Side-chain swaps in an antibody Fv against FAD assembly factor SdhE

Target, SdhE from Methylococcaceae: MSKTDKQLRWRCRRGSREMELMLMGYLEHGYQHAPAAVQTAFRRLLELPEDQLQRCLLGQQSGIDAELAALVQQIRTAFSAGA

Starting heavy and light chains, each numbered sequentially: VH: EVQLVESGAEVKKPGSSVKVSCMASGGTFSHSAFSWVRQAPGQGLEWMGGIKAKSGTTNYAQKFQGRVTITADASTSTVYMELSSLRSEDTAVYYCARRELIYDPGSPLKVKVVWGQGTTVTVSS VL: QSALTQPASLSGSPGQSITISCSGSSSNIGRYDFVSWYQQHPGKAPKLIIYDVNKRPSGVSDRLSGSKSGTTASLTISGLQAEDEADYYCSSLASGGRWVFGGGTKLTVL

This is the structural model for those sequences.
């Protein structure tokens, strides 16, 4: 894991366990295989205000652009149905 | 084809531990999340915890925190659940479940869950 | 007590529609859009039939649909058939990244 990936892993830590599990899950299974534009979108996602990030990841209205919305759907689907 | 095969039935005494195995075949083990769900006789389903196979990250139901340990062994494609300090109330069928993501280019990501056959654990004094 | 409340039993006739409720709280169903439904026939492992409130896995009939409003999720089965006779469980994400199940509903097709 590169130094940059270790920094992203640290930035995925949140006060909410479910958000942490969702973000860490994507970083571990999706991020490295994603196109550079999607990787940049993930970094933008981590910079959202905490309440906005929570709303979008938990399926509530969040006011994010279409690129972030598509990424959020992938993160949510990867978390679906337990575990 | 993705399949899960659990270890055989166990009969245990109160105060002992049990370790149930769940061997996965098919798919990519390191890309899977696994859960353990139990069902006492005549009762409903109860989530015990889960593990992300790649990182080993676990999360447990509060009821089982301190008694349950879930581990994964990528070299054998096997997930384990160990429950300690057994009581008669732990008599149940223990299921492992594997969450698999179905990736088809040009299609939305989909979820598939595959279950093991269940392992009966009987705790009697 | 289960974290999510379902009716213990329901019955319907072939061809009818039936809806199974799953009542939670603002700490689970009311907070997250991560509701699943499982079907379990006697002696068998559960089978996922709905995830993310209203999505069907491949191979699940479009006679089955899911929805939620507030803190209550619902599974609707239209055109009831004999094979729909089973136990049904809802499940939801809860605080701490944990998952909870409903107590189950025994559906009888008469």
């Amino acid at each position: 894991m590169s130094k940059t990936d270790k920094q992203l892993r640290w930035r995925c830590r949140r006060g909410s366990r479910e958000m942490e599990l969702m973000l860490m899950g994507y970083l571990e299974h999706g991020y490295q295989h994603a196109p550079a534009a999607v990787q940049t979108a993930f970094r933008r996602l981590l910079e959202l205000p905490e309440d906005q990030l929570q709303r979008c990841l938990l399926g509530q209205q969040s006011g994010i652009d279409a690129e972030l919305a598509a990424l959020v759907q992938q993160i949510r689907t990867a978390f679906s149905a337990g575990a | 084809e993705v399949q899960l095969v659990e270890s055989g039935a166990e009969v245990k005494k109160p105060g002992s531990s049990v370790k149930v195995s769940c061997m996965a075949s098919g798919g990519t083990f390191s890309h899977s999340a696994f859960s353990w769900v139990r069902q006492a006789p005549g009762q409903g389903l109860e989530w015990m915890g889960g593990i992300k196979a790649k990182s080993g990250t676990t999360n447990y139901a509060q009821k089982f925190q301190g008694r349950v340990t879930i581990t994964a062994d990528a070299s054998t494609s096997t997930v384990y659940m160990e429950l300690s300090s057994l009581r008669s109330e732990d008599t149940a069928v223990y299921y492992c479940a594997r969450r698999e993501l179905i990736y088809d280019p040009g299609s939305p990501l989909k979820v598939k869950v595959v279950w093991g056959q269940g392992t009966t654990v009987t705790v009697s004094s | 007590q289960s974290a999510l409340t379902q009716p213990a039993s329901l019955s319907g006739s072939p061809g009818q529609s039936i809806t199974i409720s799953c009542s939670g709280s603002s700490s689970n169903i009311g907070r997250y859009d991560f509701v699943s439904w499982y079907q379990q026939h006697p002696g068998k492992a559960p089978k996922l039939i709905i995830y993310d409130v209203n999505k069907r896995p491949s191979g699940v009939s479009d006679r089955l649909s899911g929805s939620k409003s507030g803190t209550t999720a619902s599974l609707t089965i239209s055109g009831l058939q004999a094979e729909d006779e089973a136990d049904y469980y809802c499940s939801s994400l809860a605080s701490g990244g944990r998952w909870v199940f409903g107590g189950g509903t025994k559906l009888t097709v008469l």

All structures and binding effects described here are predicted by computation, not measured in a laboratory.

1. The starting design is the first template, replaced only when a variant improves on it. Light Asp33→Tyr is paired with light Gly97→Asn. Asp33 contacts target Leu58, Gly59 and Arg76; Gly97 grazes target Arg17, Glu18 and Leu21. The variant is a looser predicted binder than the template. Tyr33 adds target Gln60 and Asn97 rests on Leu21, but losses elsewhere, including heavy Ser55's hydrogen bond to target Glu28, may outweigh these gains.

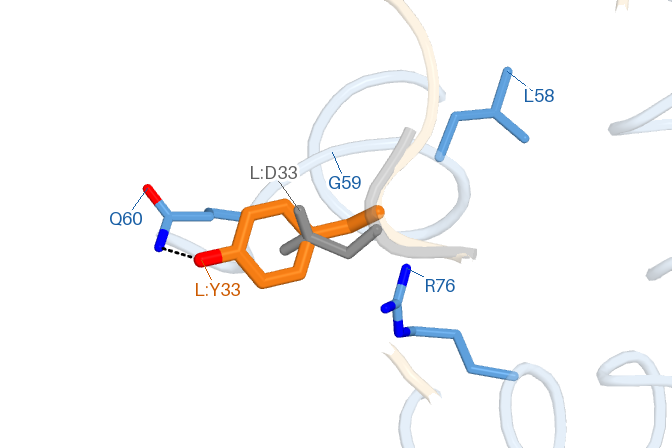
Light Asp33→Tyr with target Leu58, Gly59, Gln60 and Arg76 (old side chain gray, new orange, target blue). Throughout, dashed lines are the polar contacts of just the one model drawn; the text goes by what most predictions agree on, which may be fewer bonds.

2. Light Asp52→Val and light Gly96→Ser alter residues that hydrogen-bond to target Ser80 and Glu18, respectively. Together they disfavor predicted binding. Ser96 keeps the backbone bond to Glu18, but nonpolar valine cannot bond to Ser80, a plausible cost.

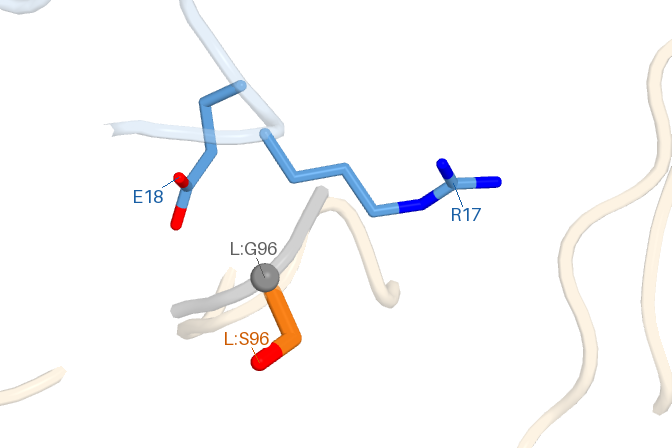
Light Gly96→Ser with target Arg17 and Glu18.

3. Heavy Asn59, lightly touching target Arg17 and Leu21, becomes Tyr, and light Ser36, just reaching target Ala81, becomes Ala. With these swaps, affinity will probably fall sharply. No reliable complex is modelled, so contacts cannot explain why.

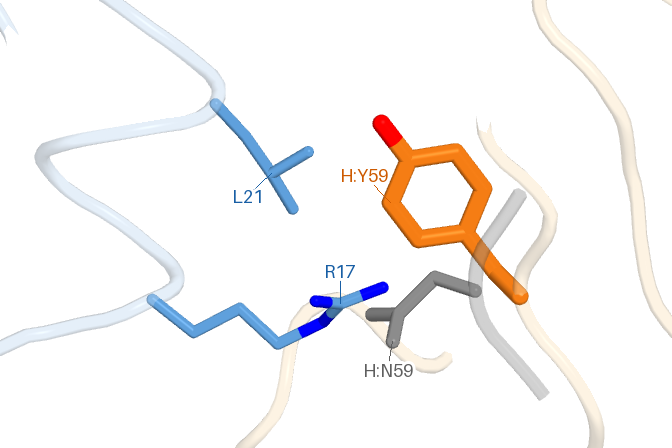
Heavy Asn59→Tyr with target Arg17 and Leu21.

4. Heavy Ala33→Lys lengthens a residue with no stable target contact. The variant is predicted to bind about as tightly as the template and is not kept. Lysine only brushes target Phe79, apparently adding little.

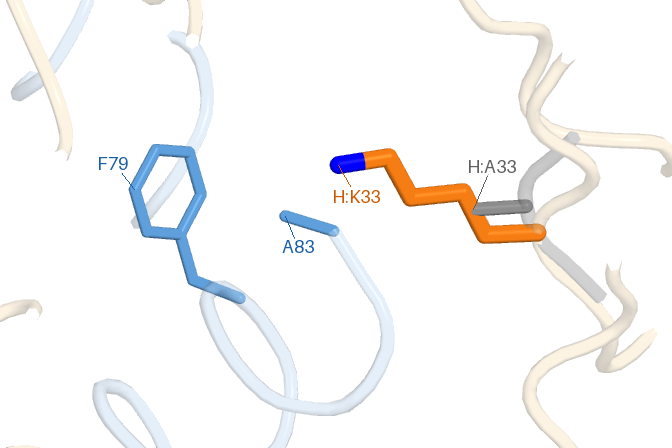
Heavy Ala33→Lys with target Phe79 and Ala83.

5. Heavy Thr57→Glu places a negative charge where threonine skims target Arg17 and Leu21. The swap disfavors modelled binding. Glu57 forms a salt bridge with Arg17, but heavy Lys54 and Val111 lose their packing against target His29 and Thr77. The ion pair seemingly does not repay those losses.

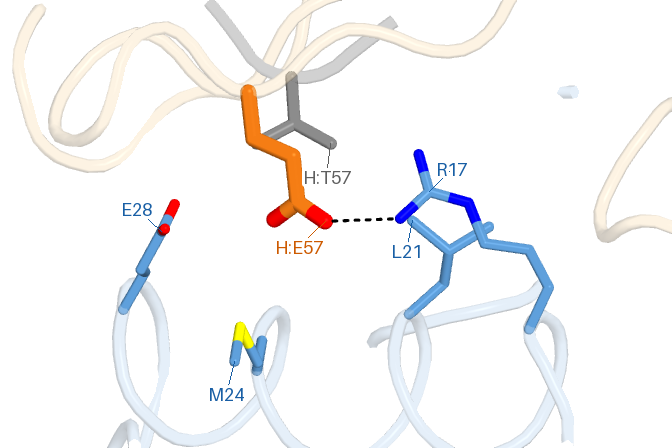
Heavy Thr57→Glu with target Arg17, Leu21, Met24 and Glu28.

6. Heavy Val111→Ile and light Leu93→Ser change residues lying against target Thr77 and Phe79, respectively. Affinity is expected to drop steeply. The variant has no dependable binding geometry; removing leucine's hydrophobic cover from Phe79 is a possible but unisolated cause.

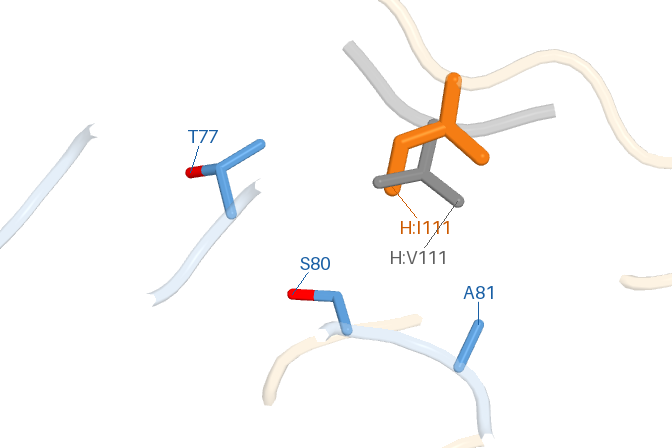
Heavy Val111→Ile, overlaid on the earlier pose, with target Thr77, Ser80 and Ala81.

7. Heavy Ser35→Asn accompanies light Gly96→Ser. Ser35 grazes target Gly82 and Ala83, and Gly96 bonds to target Glu18 through its backbone. The result is a looser predicted binder. Asn35 gains nothing, and Ser96 this time loses Glu18. Both variants carrying Ser96 fare worse, hinting that glycine suits this loop, though neither tests it alone.

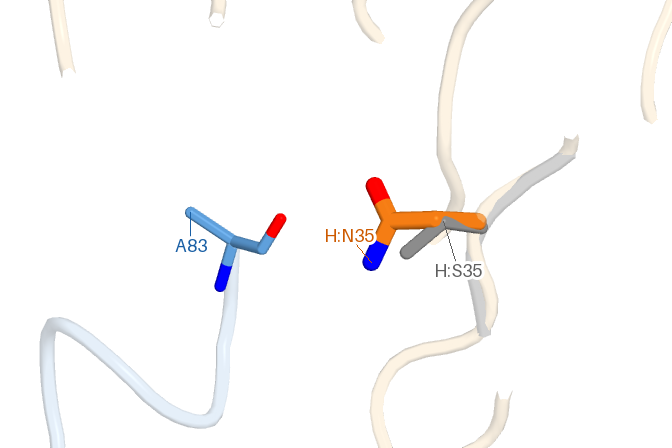
Heavy Ser35→Asn with target Ala83, the old binder overlaid on the new pose.

8. Heavy Pro105→His changes a CDR-H3 residue with no lasting target contact. The swap favors predicted binding, and the variant becomes the template. His105 packs against target Pro35, while heavy Tyr103 gains target Tyr26 and Ala78. Exchanging rigid proline for an aromatic side chain probably lets the loop settle onto this patch.

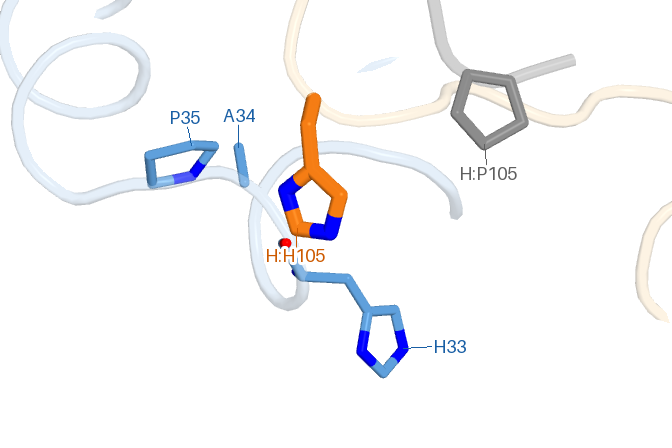
Heavy Pro105→His with target His33, Ala34 and Pro35, the old binder overlaid on the new pose.

9. Heavy Val113→Pro and light Ser95→Val replace residues in marginal contact with target Ala81 and Glu18, respectively. Affinity will probably decrease greatly. No credible complex emerges; proline or β-branched valine might distort its loop, but contacts offer no evidence.

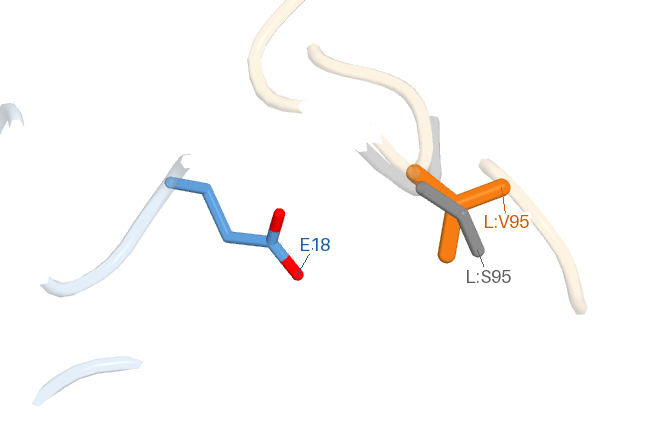
Light Ser95→Val with target Glu18.

10. Light Tyr51→Lys is combined with light Ser91→Gly. The framework tyrosine brushes target Ser80 and Ala81, and the serine brushes target Ala83. The variant is a far looser predicted binder. Neither new residue holds the target, the pose shifts, and heavy Ser35 and Trp47 lose target Gly82 and Ala83. The original pair may help seat the target's C-terminal tail.

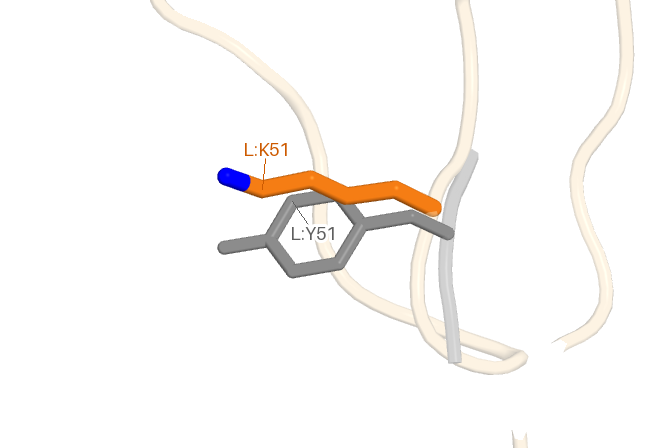
Light Tyr51→Lys, the old binder overlaid on the new pose, with no target residue close enough to draw.

11. Heavy Asn59→Trp and light Ser36→Glu revisit the slight contacts with target Arg17 and Leu21, and with target Ala81. The pair strongly disfavors predicted binding, and no trustworthy pose results. Both variants at these sites put a large ring at heavy 59, so crowding is conceivable, but Ser36 could equally be the sensitive residue.

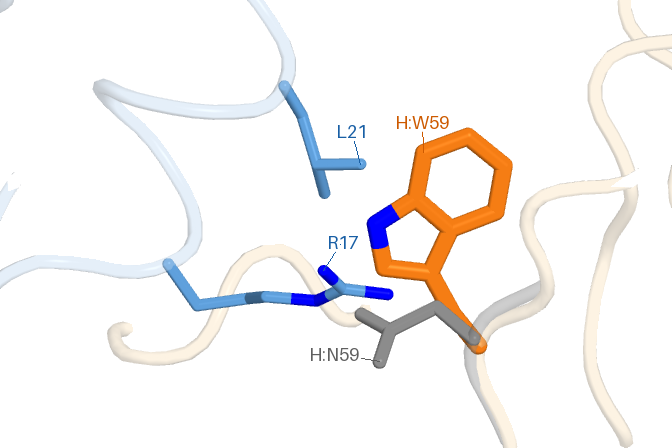
Heavy Asn59→Trp, overlaid on the earlier pose, with target Arg17 and Leu21.

12. Heavy Tyr103→Gly comes with heavy Ser107→Thr. Tyr103 lies against target Tyr26, His29, Gly30, Gln74 and Ala78, while Ser107 skims Gln74. Affinity is expected to decrease. Gly103 keeps none of that packing and Thr107 adds nothing, so the missing ring, which spanned two helices, is the likelier cause.

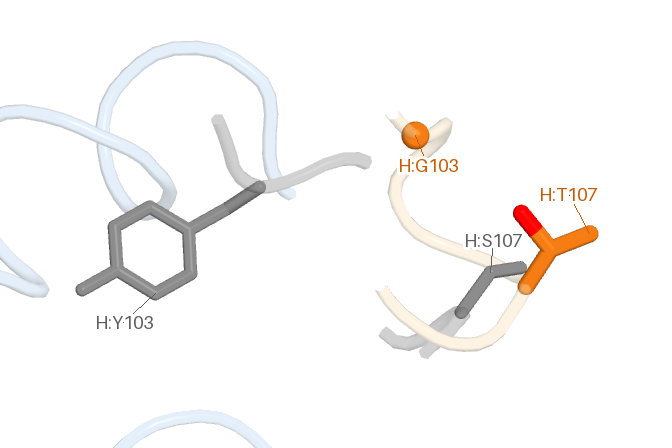
Heavy Tyr103→Gly and Ser107→Thr, the old binder overlaid on the new pose, with no target residue close enough to draw.

13. Heavy Val111→Leu is paired with light Phe34→Leu. Val111 now only grazes target Thr77 and Ala81, whereas Phe34 covers target Met22, Arg76, Phe79 and Ser80. The variant is a much looser modelled binder. Leu111 reaches Ser80, but Leu34 retains only Phe79, suggesting that this site needs a broad aromatic face.

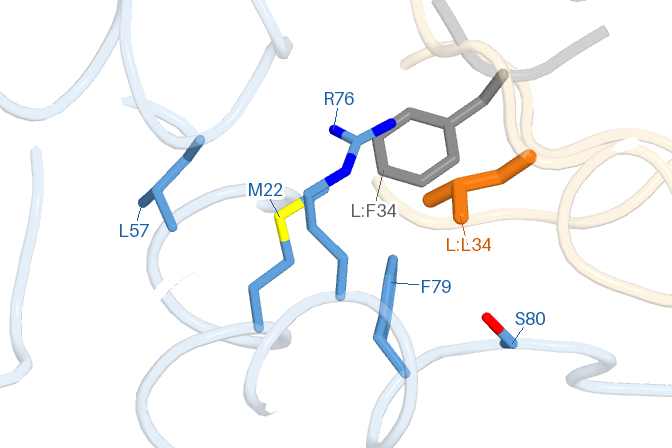
Light Phe34→Leu with target Met22, Leu57, Arg76, Phe79 and Ser80.

14. Heavy Ser30→Arg and heavy Leu109→Phe replace a faint contact with target His29 and packing against target Ala78. Together they favor predicted binding, and both enter the template. Phe109 lies on target Thr77, Arg30 still only brushes His29, and neighboring heavy His31 gains a hydrogen bond to His29. Either the larger ring or that bond could be responsible.

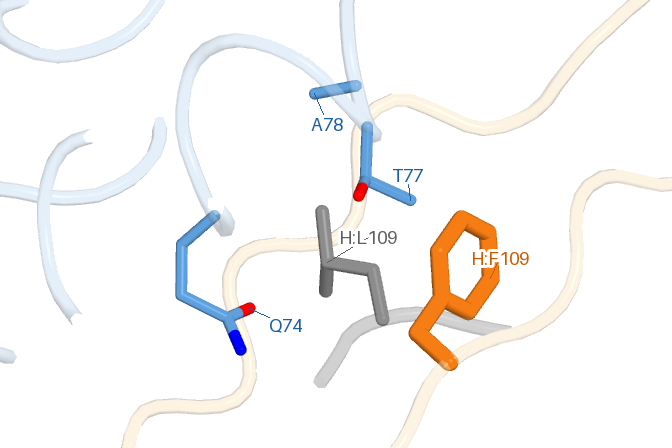
Heavy Leu109→Phe with target Gln74, Thr77 and Ala78.

15. Heavy His31→Thr and heavy Phe109→Ser alter the residues bonded to target His29 and packed against target Thr77. Affinity will probably decrease. Both smaller side chains scarcely reach their partners, and heavy Tyr103 loses target Tyr26. New hydrogen bonds, including heavy Ser107 to target Gln74, apparently do not compensate.

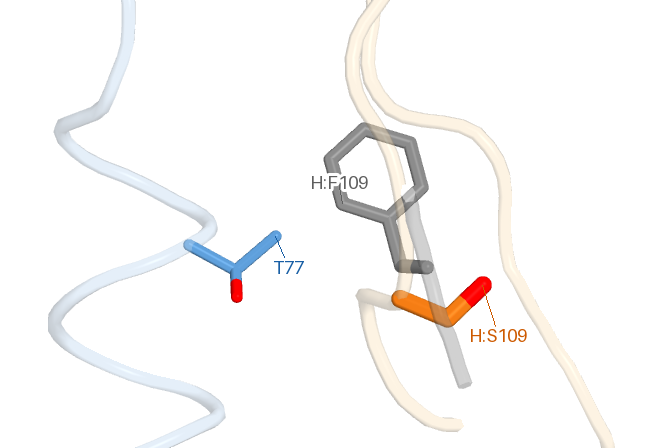
Heavy Phe109→Ser with target Thr77.

16. Light Asp52→Thr alone changes a hydrogen-bond partner of target Ser80. The variant is a far looser predicted binder. Threonine preserves that bond, yet light Asp33 loses its backbone bond to target Arg76. Since valine also appears in a weaker variant, aspartate's negative charge near Arg76 may matter more than the bond to Ser80.

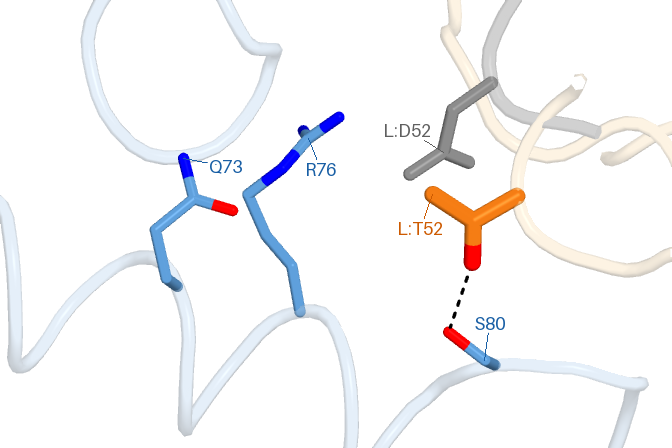
Light Asp52→Thr with target Gln73, Arg76 and Ser80.

17. Heavy Lys52→Asp accompanies heavy Ile102→Leu. Lys52 bonds to the backbone of target Leu21, and Ile102 grazes target Gln74 and Ala78. The pair favors computed binding and joins the template. Asp52 hydrogen-bonds to and packs against target His29, and heavy Tyr103 gains a backbone bond there, although some bonds elsewhere disappear. Leu102 only skims target His29 and His33, so a carboxylate suited to histidine is the likelier, though unisolated, contributor.

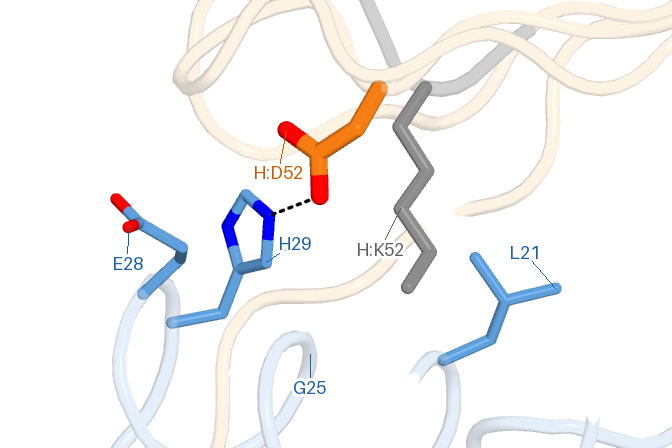
Heavy Lys52→Asp with target Leu21, Gly25, Glu28 and His29.

18. Light Gly97→His adds a ring to a residue whose backbone now bonds to target Glu18. Affinity is expected to decrease. His97 keeps the bond and reaches target Leu21 and Phe79, but heavy Asp52 and Ser55 lose packing against target His29 and Glu28. As with Asn97, added bulk may disturb the heavy chain's fit.

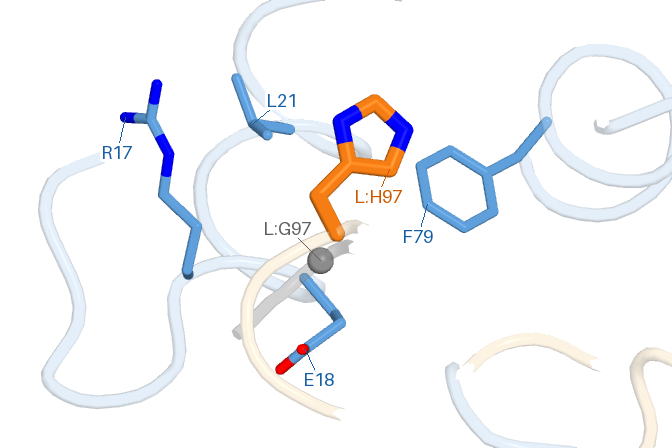
Light Gly97→His with target Arg17, Glu18, Leu21 and Phe79.

The best design is variant 17, which carries heavy Ser30→Arg, Lys52→Asp, Ile102→Leu, Pro105→His and Leu109→Phe and an unchanged light chain. It is predicted, with a confidently modelled interface, to bind far better than the starting design.

Final sequence: VH: EVQLVESGAEVKKPGSSVKVSCMASGGTFRHSAFSWVRQAPGQGLEWMGGIDAKSGTTNYAQKFQGRVTITADASTSTVYMELSSLRSEDTAVYYCARRELLYDHGSPFKVKVVWGQGTTVTVSS VL: QSALTQPASLSGSPGQSITISCSGSSSNIGRYDFVSWYQQHPGKAPKLIIYDVNKRPSGVSDRLSGSKSGTTASLTISGLQAEDEADYYCSSLASGGRWVFGGGTKLTVL

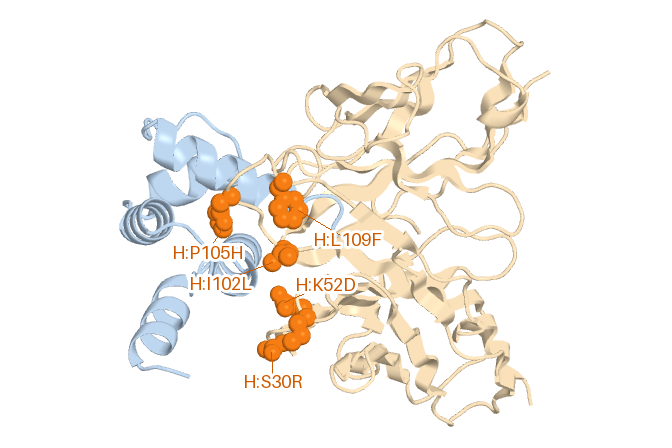
The final complex, with the target pale blue, the binder pale orange and side chains that differ from the start as orange spheres.

Against SdhE, the predictions favor aromatic side chains along heavy CDR-H3: Tyr103 between the helices bearing target Tyr26 and Ala78, His105 against target Tyr26 and His33 to Pro35, and Phe109 on target Thr77 and Ala78. They favor hydrogen-bonding partners for target His29, supplied by heavy His31 and Asp52. On the light chain they favor aromatic Phe34 and hydrophobic Leu93 around target Phe79, acidic Asp52 beside target Ser80, and glycines at 96 and 97, whose backbones bond to target Glu18. Heavy Arg99, light Tyr32 and light Trp99 also contribute contacts but remain untested.

The predictions argue against shrinking the aromatic contacts, neutralizing light Asp52, or gaining a local contact at the expense of others, as with heavy Glu57 and light His97. Paired swaps involving light Ser36, Tyr51 and Ser91 or heavy Val113, all near the target's tail, fare especially poorly, so even faint contacts there warrant caution.